Researcher: The surface this binder covers runs from a helix across a largely hydrophobic sheet to the strand along its edge. It belongs to a flavodoxin domain-containing protein from Gelidibacter japonicus.

The target sequence: MTKALVVYASFTGTTKEIAEILAADLREHQVEVLIRECTEVYPAEYLENDICVMATYTYGSDGALPEEAEDFFYDLQEVDLTGKIFGVLGVGRSDLR

The starting 63-residue minibinder: QNHFSPEDMIRGLRRFIRRLLRRAGISADRISLDEERLRRLARRDRLHARVPPDDAPEAVLAQ

Co-folded model of the target and the binder:
């Protein structure tokens, strides 16, 4: 059975809700999905999964990453995701560019 | 980017999911999103989704 890990970084809960909506759709496609908050998990957990998702809020015109996700992304540099399906979903507020 | 558009966010998320499923060898003919909830979130918080290209894992990590 295909397994997915969805890691999220959320300030007000909005990105968490989007991660939950994404996970529900994946589950309807027979994917086993775990959802984790980015400060409660290490990127090495992706290696036990086939699909690896990072859902994060962004801010600023450049789509800057939140500080609480920086450690996760930094540690992710050490993880070999070759052969994994990795994707990043950024969620930003249009009026905060 | 441009203007706030709940439909653009939904379209972006659908594209993102389709890409994941296709890469996993899973049929992506039907993507069933809770669009009503997504529209409410996008309107309330004025959201947009940002989905990197398929070669993005390394590009995203280089940001």
């Amino acid at each position: 059975m295909t397994k997915a890990l969805v890691v999220y970084a959320s300030f007000t809960g909005t990105t968490k809700e989007i991660a939950e909506i994404l996970a529900a759709d994946l589950r309807e496609h027979q994917v086993e999905v775990l959802i984790r908050e980015c400060t409660e998990v290490y990127p090495a957990e992706y290696l036990e999964n086939d699909i690896c998702v990072m859902a994060t809020y962004t801010y600023g015109s450049d789509g800057a990453l939140p500080e609480e996700a920086e450690d996760f992304f930094y540690d992710l540099q050490e993880v070999d995701l070759t052969g994994k399906i990795f994707g990043v979903l950024g969620v930003g507020r249009s009026d905060l560019r | 980017q441009n203007h706030f558009s709940p439909e653009d966010m939904i379209r972006g998320l659908r594209r993102f999911i389709r890409r994941l499923l296709r890469r996993a060898g899973i049929s992506a003919d039907r993507i069933s999103l809770d669009e009503e909830r997504l529209r409410r979130l996008a309107r309330r918080d004025r959201l947009h989704a940002r989905v990197p290209p398929d070669d993005a894992p390394e590009a995203v990590l280089a940001q």

How do they meet?

Modeller: The binder's first helix lays Phe16 and Leu20 on the sheet, its second helix meets target Glu17 and Ile21, and its strand pairs with the target backbone from Gly90 to Ser94. All structures and binding outcomes here are computed, not measured. Each mutant is compared with the parent sequence, the best binder so far.

Researcher: Is the Asp45Asn mutant likely to gain or lose affinity?

Modeller: Likely neither; predicted affinity holds. In the binder's strand, Asp45 hydrogen-bonds to target Thr14, whereas Asn simply rests against it. The charge and the bond seem dispensable. The parent sequence stays.

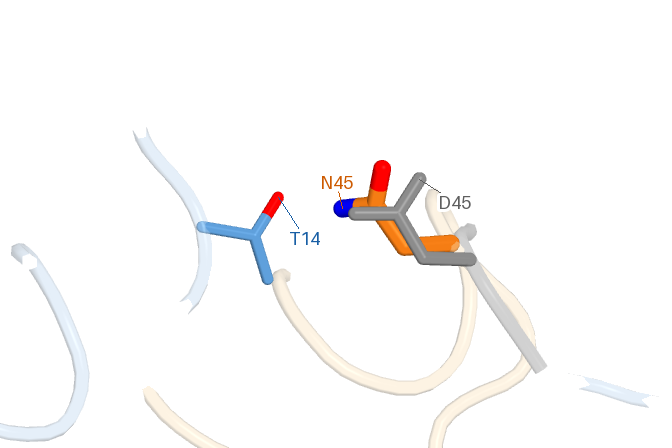
Asp45Asn beside target Thr14, with the old side chain gray, the new one orange and target residues blue. Only one of the repeated predictions is pictured each time, with dashes for its possible hydrogen bonds; a bond that most other predictions lack is treated as absent in the text.

Researcher: What's the verdict on Leu13Met, Phe16Tyr, Leu21Ala and Arg50His?

Modeller: Unfavourable, with far weaker predicted binding, so they are dropped. In the first helix, Met13 adds target Ile18 to its Leu89 contact, and Tyr16 keeps the ring's packing while bonding to the target Gly87 backbone. His50 preserves strand pairing. Ala21, however, no longer reaches target Leu26 and His29. That gap, or burying a hydroxyl, may be costly, but neither is isolated.

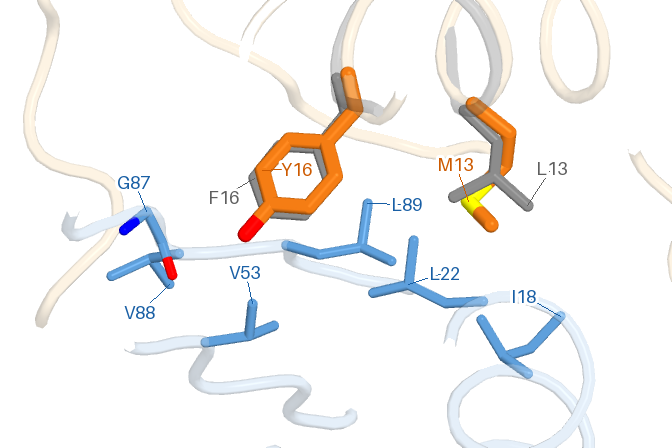
Phe16Tyr and Leu13Met among target Ile18, Leu22, Val53, Gly87 and Leu89.

Researcher: Is combining Phe16His, Ile31Met, Arg37Asp and Arg50Gly neutral for binding?

Modeller: No, it's predicted to be highly detrimental, and the parent sequence stays. No reliable bound arrangement emerges, so I can only infer causes. His16 brings polarity to a hydrophobic patch, Asp37 replaces a salt bridge to target Glu17 with a like charge, and Gly50 may loosen the binder's strand. Loop residue Ile31 has little contact to lose.

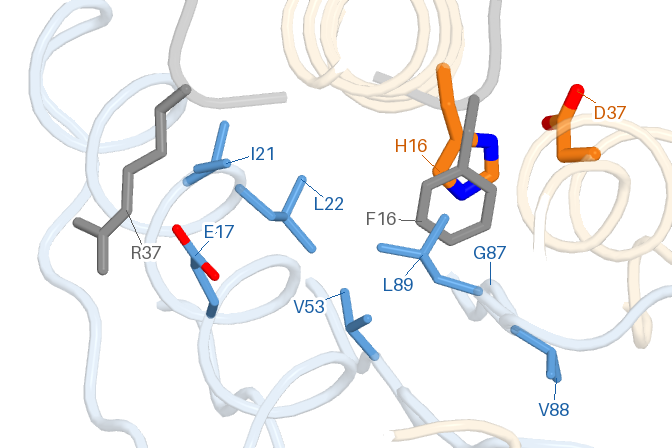
Phe16His and Arg37Asp with target Glu17, Ile21, Leu22, Val53 and Leu89.

Researcher: Could Pro52Tyr boost affinity?

Modeller: Yes, it boosts predicted binding, and this mutant becomes the parent sequence. Just past the binder's strand, Pro52 only leans on target Val88. Tyr keeps that contact and adds a backbone hydrogen bond to it. Proline lacks an amide hydrogen, so replacing it plausibly lets the strand pairing extend.

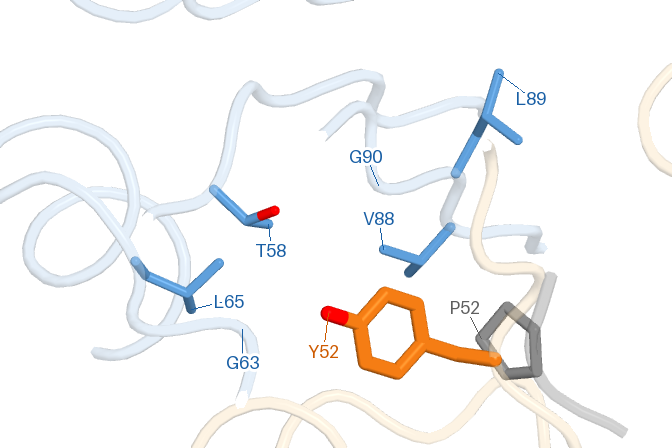
Pro52Tyr with target Thr58, Gly63, Leu65 and Val88 to Gly90.

Researcher: Is Arg37Lys likely to gain or lose affinity?

Modeller: Likely neither; modelled affinity holds, and Arg is retained. From the second helix, Arg37 forms salt bridges with target Glu17 and Glu20 and lies against Ile21. Lys keeps Glu17 and Ile21, suggesting that the Glu20 bridge adds little.

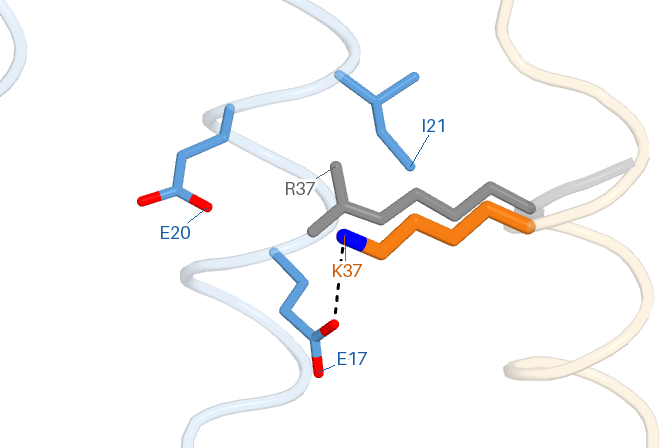
Arg37Lys with target Glu17, Glu20 and Ile21.

Researcher: What's the verdict on Leu20Tyr, Arg30Tyr, Leu38Pro and Arg50Ile?

Modeller: Very unfavourable in the prediction, so none is kept. The mutant cannot be placed with confidence. In the parent sequence, Leu20 and Leu38 touch target Ile51 and Ile21 respectively, while both arginines bond through their backbones. Proline may break the second helix, and Tyr20 may crowd the sheet.

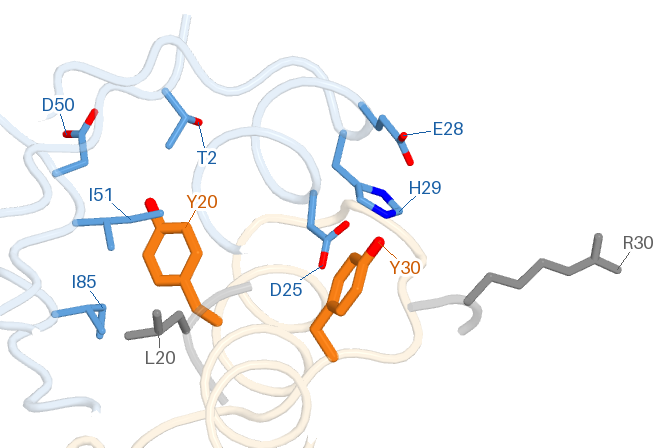
Leu20Tyr and Arg30Tyr with target Asp25, His29, Ile51 and Ile85.

Researcher: Is His48Thr a neutral change?

Modeller: Yes, it's predicted to be neutral, and His stays. Either residue at this strand position hydrogen-bonds to the target Gly92 backbone. Thr gives up packing against target Gly92 and Arg93, and touches Ser94 instead of bonding to it. The pairing seems to matter more than the ring.

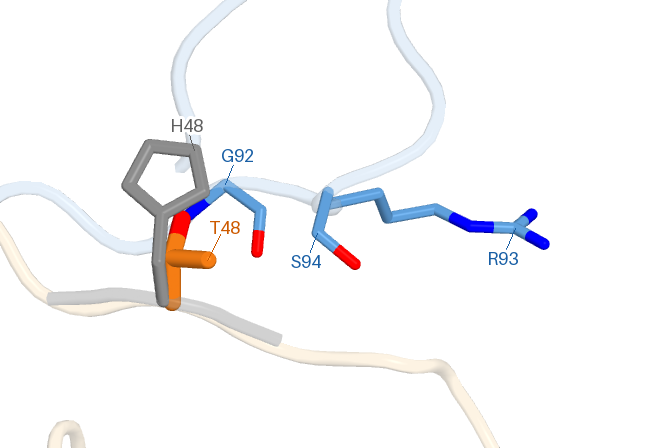
His48Thr with target Gly92, Arg93 and Ser94.

Researcher: Could Leu38Phe, Asp45Gln, Val51Ala and Tyr52Thr boost binding?

Modeller: No, they reduce predicted binding and are discarded. The binder shifts, and Phe38 reaches target Ile18 as well as Ile21. Gln45 loses target Thr14, Ala51 loses an already faint contact, and Thr52 loses its backbone bond and packing with target Val88. A disturbed strand is a plausible cause, though no single mutation can be blamed.

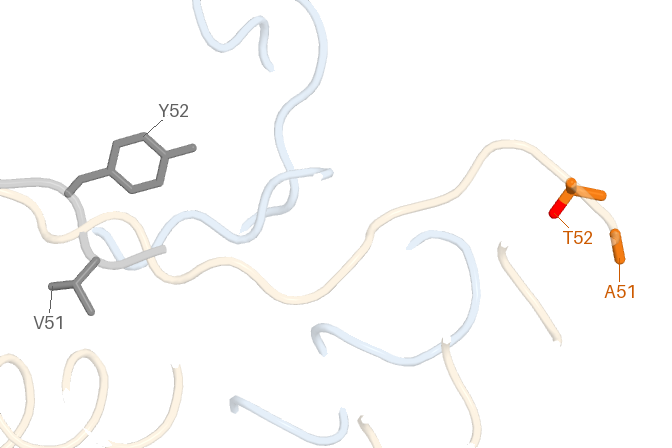
Tyr52Thr and Val51Ala, with the old binder laid onto the new pose.

Researcher: Would Ser32Arg, Asp45His and Tyr52Pro gain or lose affinity?

Modeller: They are expected to lose affinity, so the parent sequence stands. Loop residue Arg32 keeps the backbone bond to target Asp25 but loses serine's side-chain bond, while His45 still bonds to target Thr14. Pro52 forfeits the pairing with target Val88, which fits the earlier single mutation there.

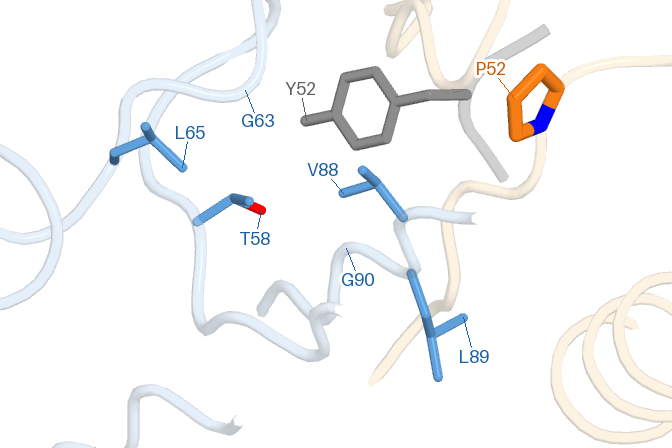
Tyr52Pro with target Thr58, Gly63, Leu65 and Val88 to Gly90.

Researcher: What's the verdict on Ile17Leu, Ala24Glu and Leu41Ile?

Modeller: Unfavourable, with weaker computed binding, and they are set aside. Leu17 adds target Leu26 to its Leu22 and Asp25 contacts, and Ile41 still meets target Glu17. Glu24 keeps alanine's contact with target Ile51 and reaches Thr2, but brings a negative charge near target Asp50. Repulsion there is my suspicion.

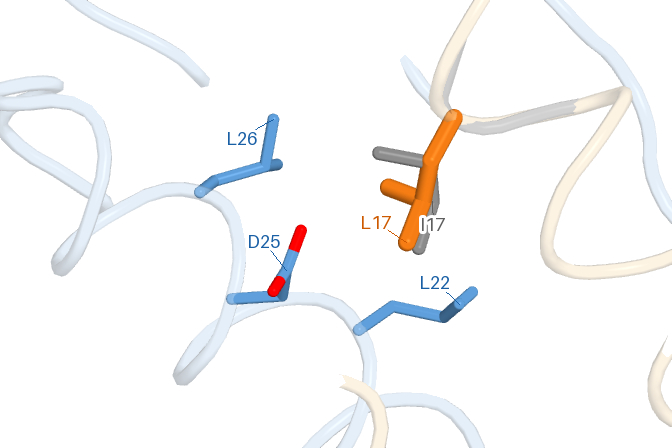
Ile17Leu with target Leu22, Asp25 and Leu26.

Researcher: Is Ala24Asp neutral as far as binding goes?

Modeller: No, it's strongly detrimental in the prediction, and Ala stays. This first-helix position trades packing against target Ile51 for a hydrogen bond to target Thr2. As with Glu, a carboxylate probably sits poorly between a hydrophobic side chain and the target's acidic Asp50.

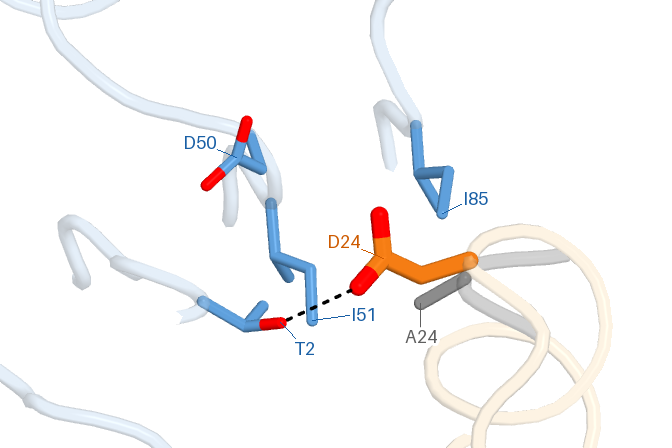
Ala24Asp with target Thr2, Asp50, Ile51 and Ile85.

Researcher: Could Asp45Asn, Asp54Pro and Pro57Ala boost affinity?

Modeller: Yes, predicted binding improves, and all three enter the parent sequence. Asn45 leaves target Thr14 for Val91 and Ser94. In the third helix, Pro54 gains a backbone bond to target Gly83 where Asp had no lasting contact, while Ala57 lets go of target Leu76 and Phe86. The strand pairing slides by two residues, so binder Arg46 now pairs with target Gly92, and binder Tyr52 with target Phe86. Asp45Asn alone was neutral earlier, which hints at the relocated proline without proving it.

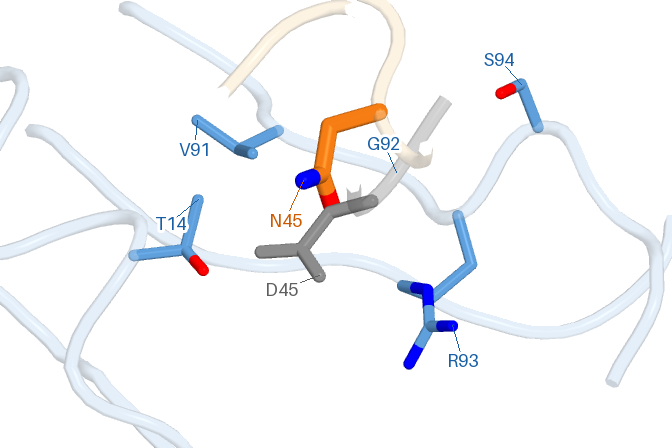
Asp45Asn with target Thr14 and Val91 to Ser94, the old binder laid onto the new pose.

Researcher: Are Arg23Tyr, Asp34Leu and Pro54His likely to gain or lose affinity?

Modeller: They are predicted to lose a great deal, and none is kept. In the first helix, Tyr23 still touches target Ile85 but lacks arginine's bond to the target Lys84 backbone. His54 loses the bond to target Gly83. Loosening this end of the interface may outweigh the firmer contact of loop residue Leu34 with target Ile21.

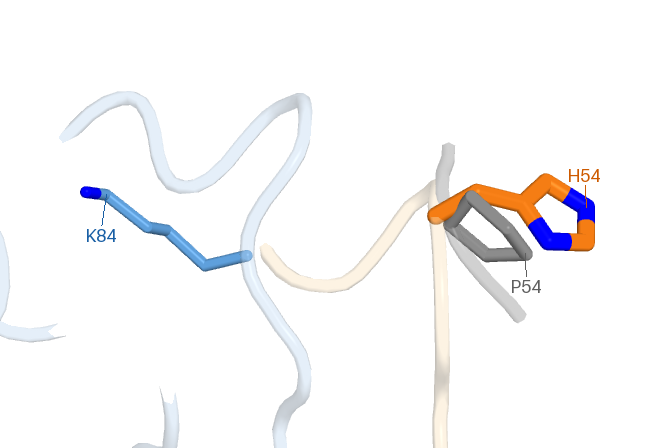
Pro54His beside target Lys84.

Researcher: What's the verdict on Leu13Asn, Ile26Val, Pro54His and Leu61Thr?

Modeller: Unfavourable, with far weaker modelled binding, so the parent sequence stays. Asn13 only grazes target Leu89, Val26 draws back from target Thr2 and His29, and His54 again loses target Gly83. Thr61 still meets target Gln77. The strand slips toward its earlier pairing. Lost hydrophobic bulk and the missing proline could both contribute.

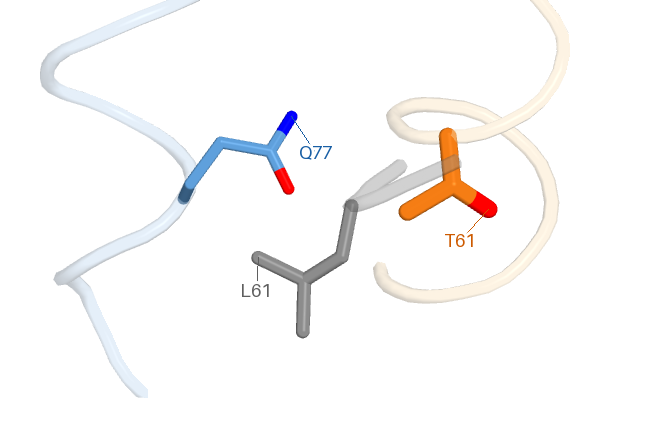
Leu61Thr beside target Gln77.

Researcher: Is Phe4Trp a neutral change?

Modeller: Yes, predicted binding is about the same, and Phe stays. Neither ring settles against the target from this loop near the binder's N-terminus, so the extra bulk presumably has nothing to grip.

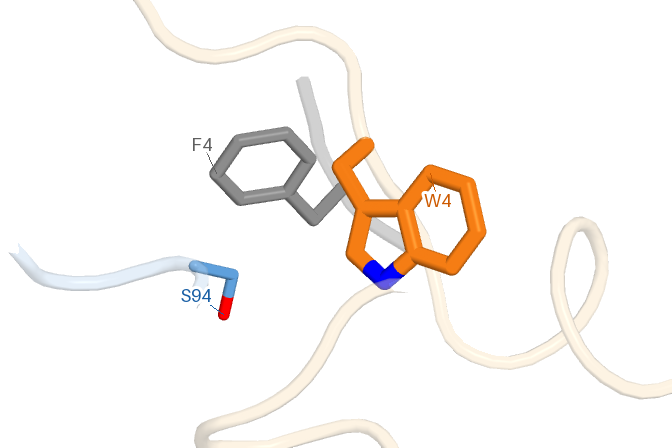
Phe4Trp with target Ser94.

Researcher: Could Leu20Ala, Arg44Ser, Arg46Pro and Tyr52Pro boost binding?

Modeller: No, they sharply reduce predicted binding and are dropped. Ala20 still touches target Ile51, but Ser44 loses the backbone bonds around target Ser94 and the salt bridge to Asp95. Pro46 and Pro52 lose their pairing with target Gly92 and Phe86. The binder shifts, pulling its Phe16 off target Leu22, Val88 and Leu89. Prolines at both ends probably unzip the strand.

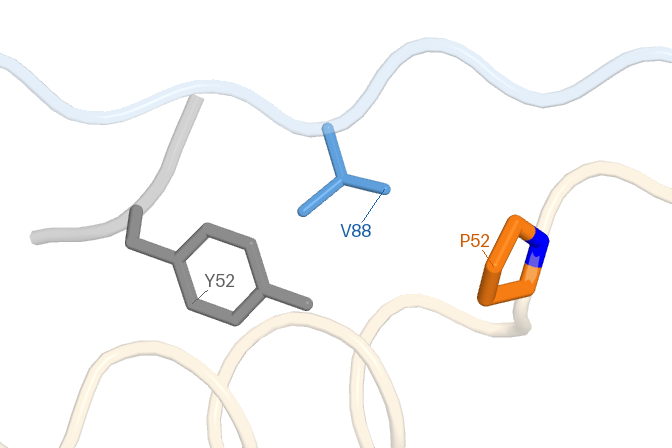
Tyr52Pro with target Val88, the old binder laid onto the new pose.

Researcher: Would Ile17Val, Tyr52Ser, Glu58Leu and Ala62Arg gain or lose affinity?

Modeller: They are predicted to gain affinity, and all are carried forward. Val17 keeps target Leu22 and Asp25. Ser52 loses the ring's packing but retains the backbone bond to target Phe86, so the ring appears optional. In the third helix, Leu58 meets target Phe73 where Glu made no stable contact, and Arg62 only brushes the target. The new hydrophobic contact may explain the gain, but it isn't isolated.

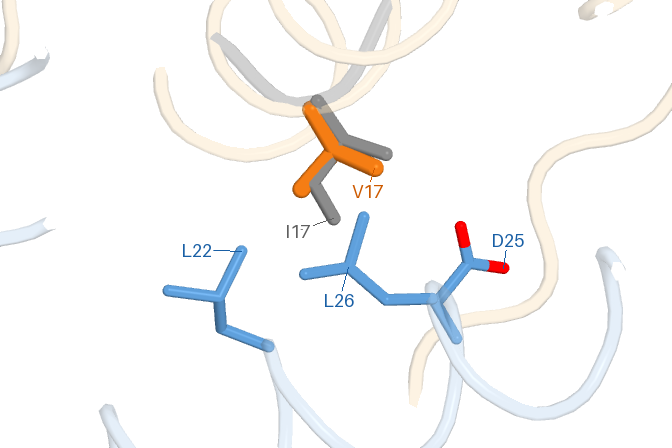
Ile17Val with target Leu22, Asp25 and Leu26.

Researcher: Which design is best overall?

Modeller: That mutant, which is predicted to bind far better than the start. Relative to the starting sequence, it carries Ile17Val, Asp45Asn, Pro52Ser, Asp54Pro, Pro57Ala, Glu58Leu and Ala62Arg.

Its sequence: QNHFSPEDMIRGLRRFVRRLLRRAGISADRISLDEERLRRLARRNRLHARVSPPDAALAVLRQ

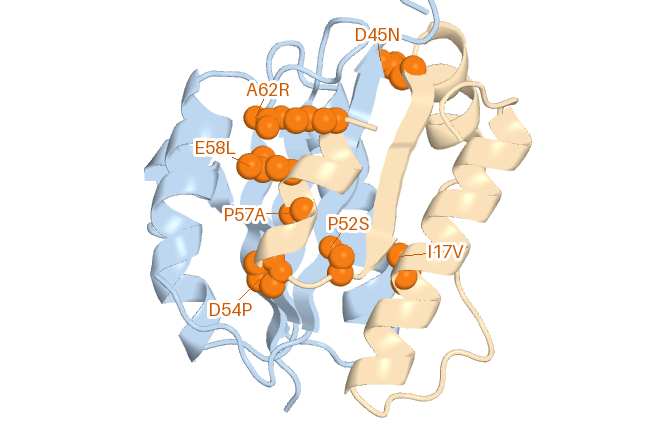
The final complex, with the target pale blue, the binder pale orange and side chains that differ from the start as orange spheres.

Researcher: What does this target want from a binder?

Modeller: The predictions favour hydrophobic helix faces around a paired strand. In the first helix, that means Phe16 on target Leu22, Val53 and Gly87 to Leu89, aliphatic residues at 17, 20 and 21, and a small, uncharged residue at 24 against target Ile51. The second helix offers Leu38 and Leu41 to the target helix, with Arg or Lys at 37 facing target Glu17. In the third, Pro54, Ala57, Leu58, Val60 and Leu61 cover the patch around target Phe73, Leu76 and Val88.

Binder positions 44, 46, 48, 50 and 52 pair through their backbones with target Ser94, Gly92, Gly90, Val88 and Phe86, and side chains at 48 and 52 can vary if that pairing survives. The predictions argue most directly against Asp at 24 and proline at 52. Less certainly, because these come in combinations, they disfavour proline at 38 or 46, His at 54, polar rings at 16 and trimming the first helix's leucines.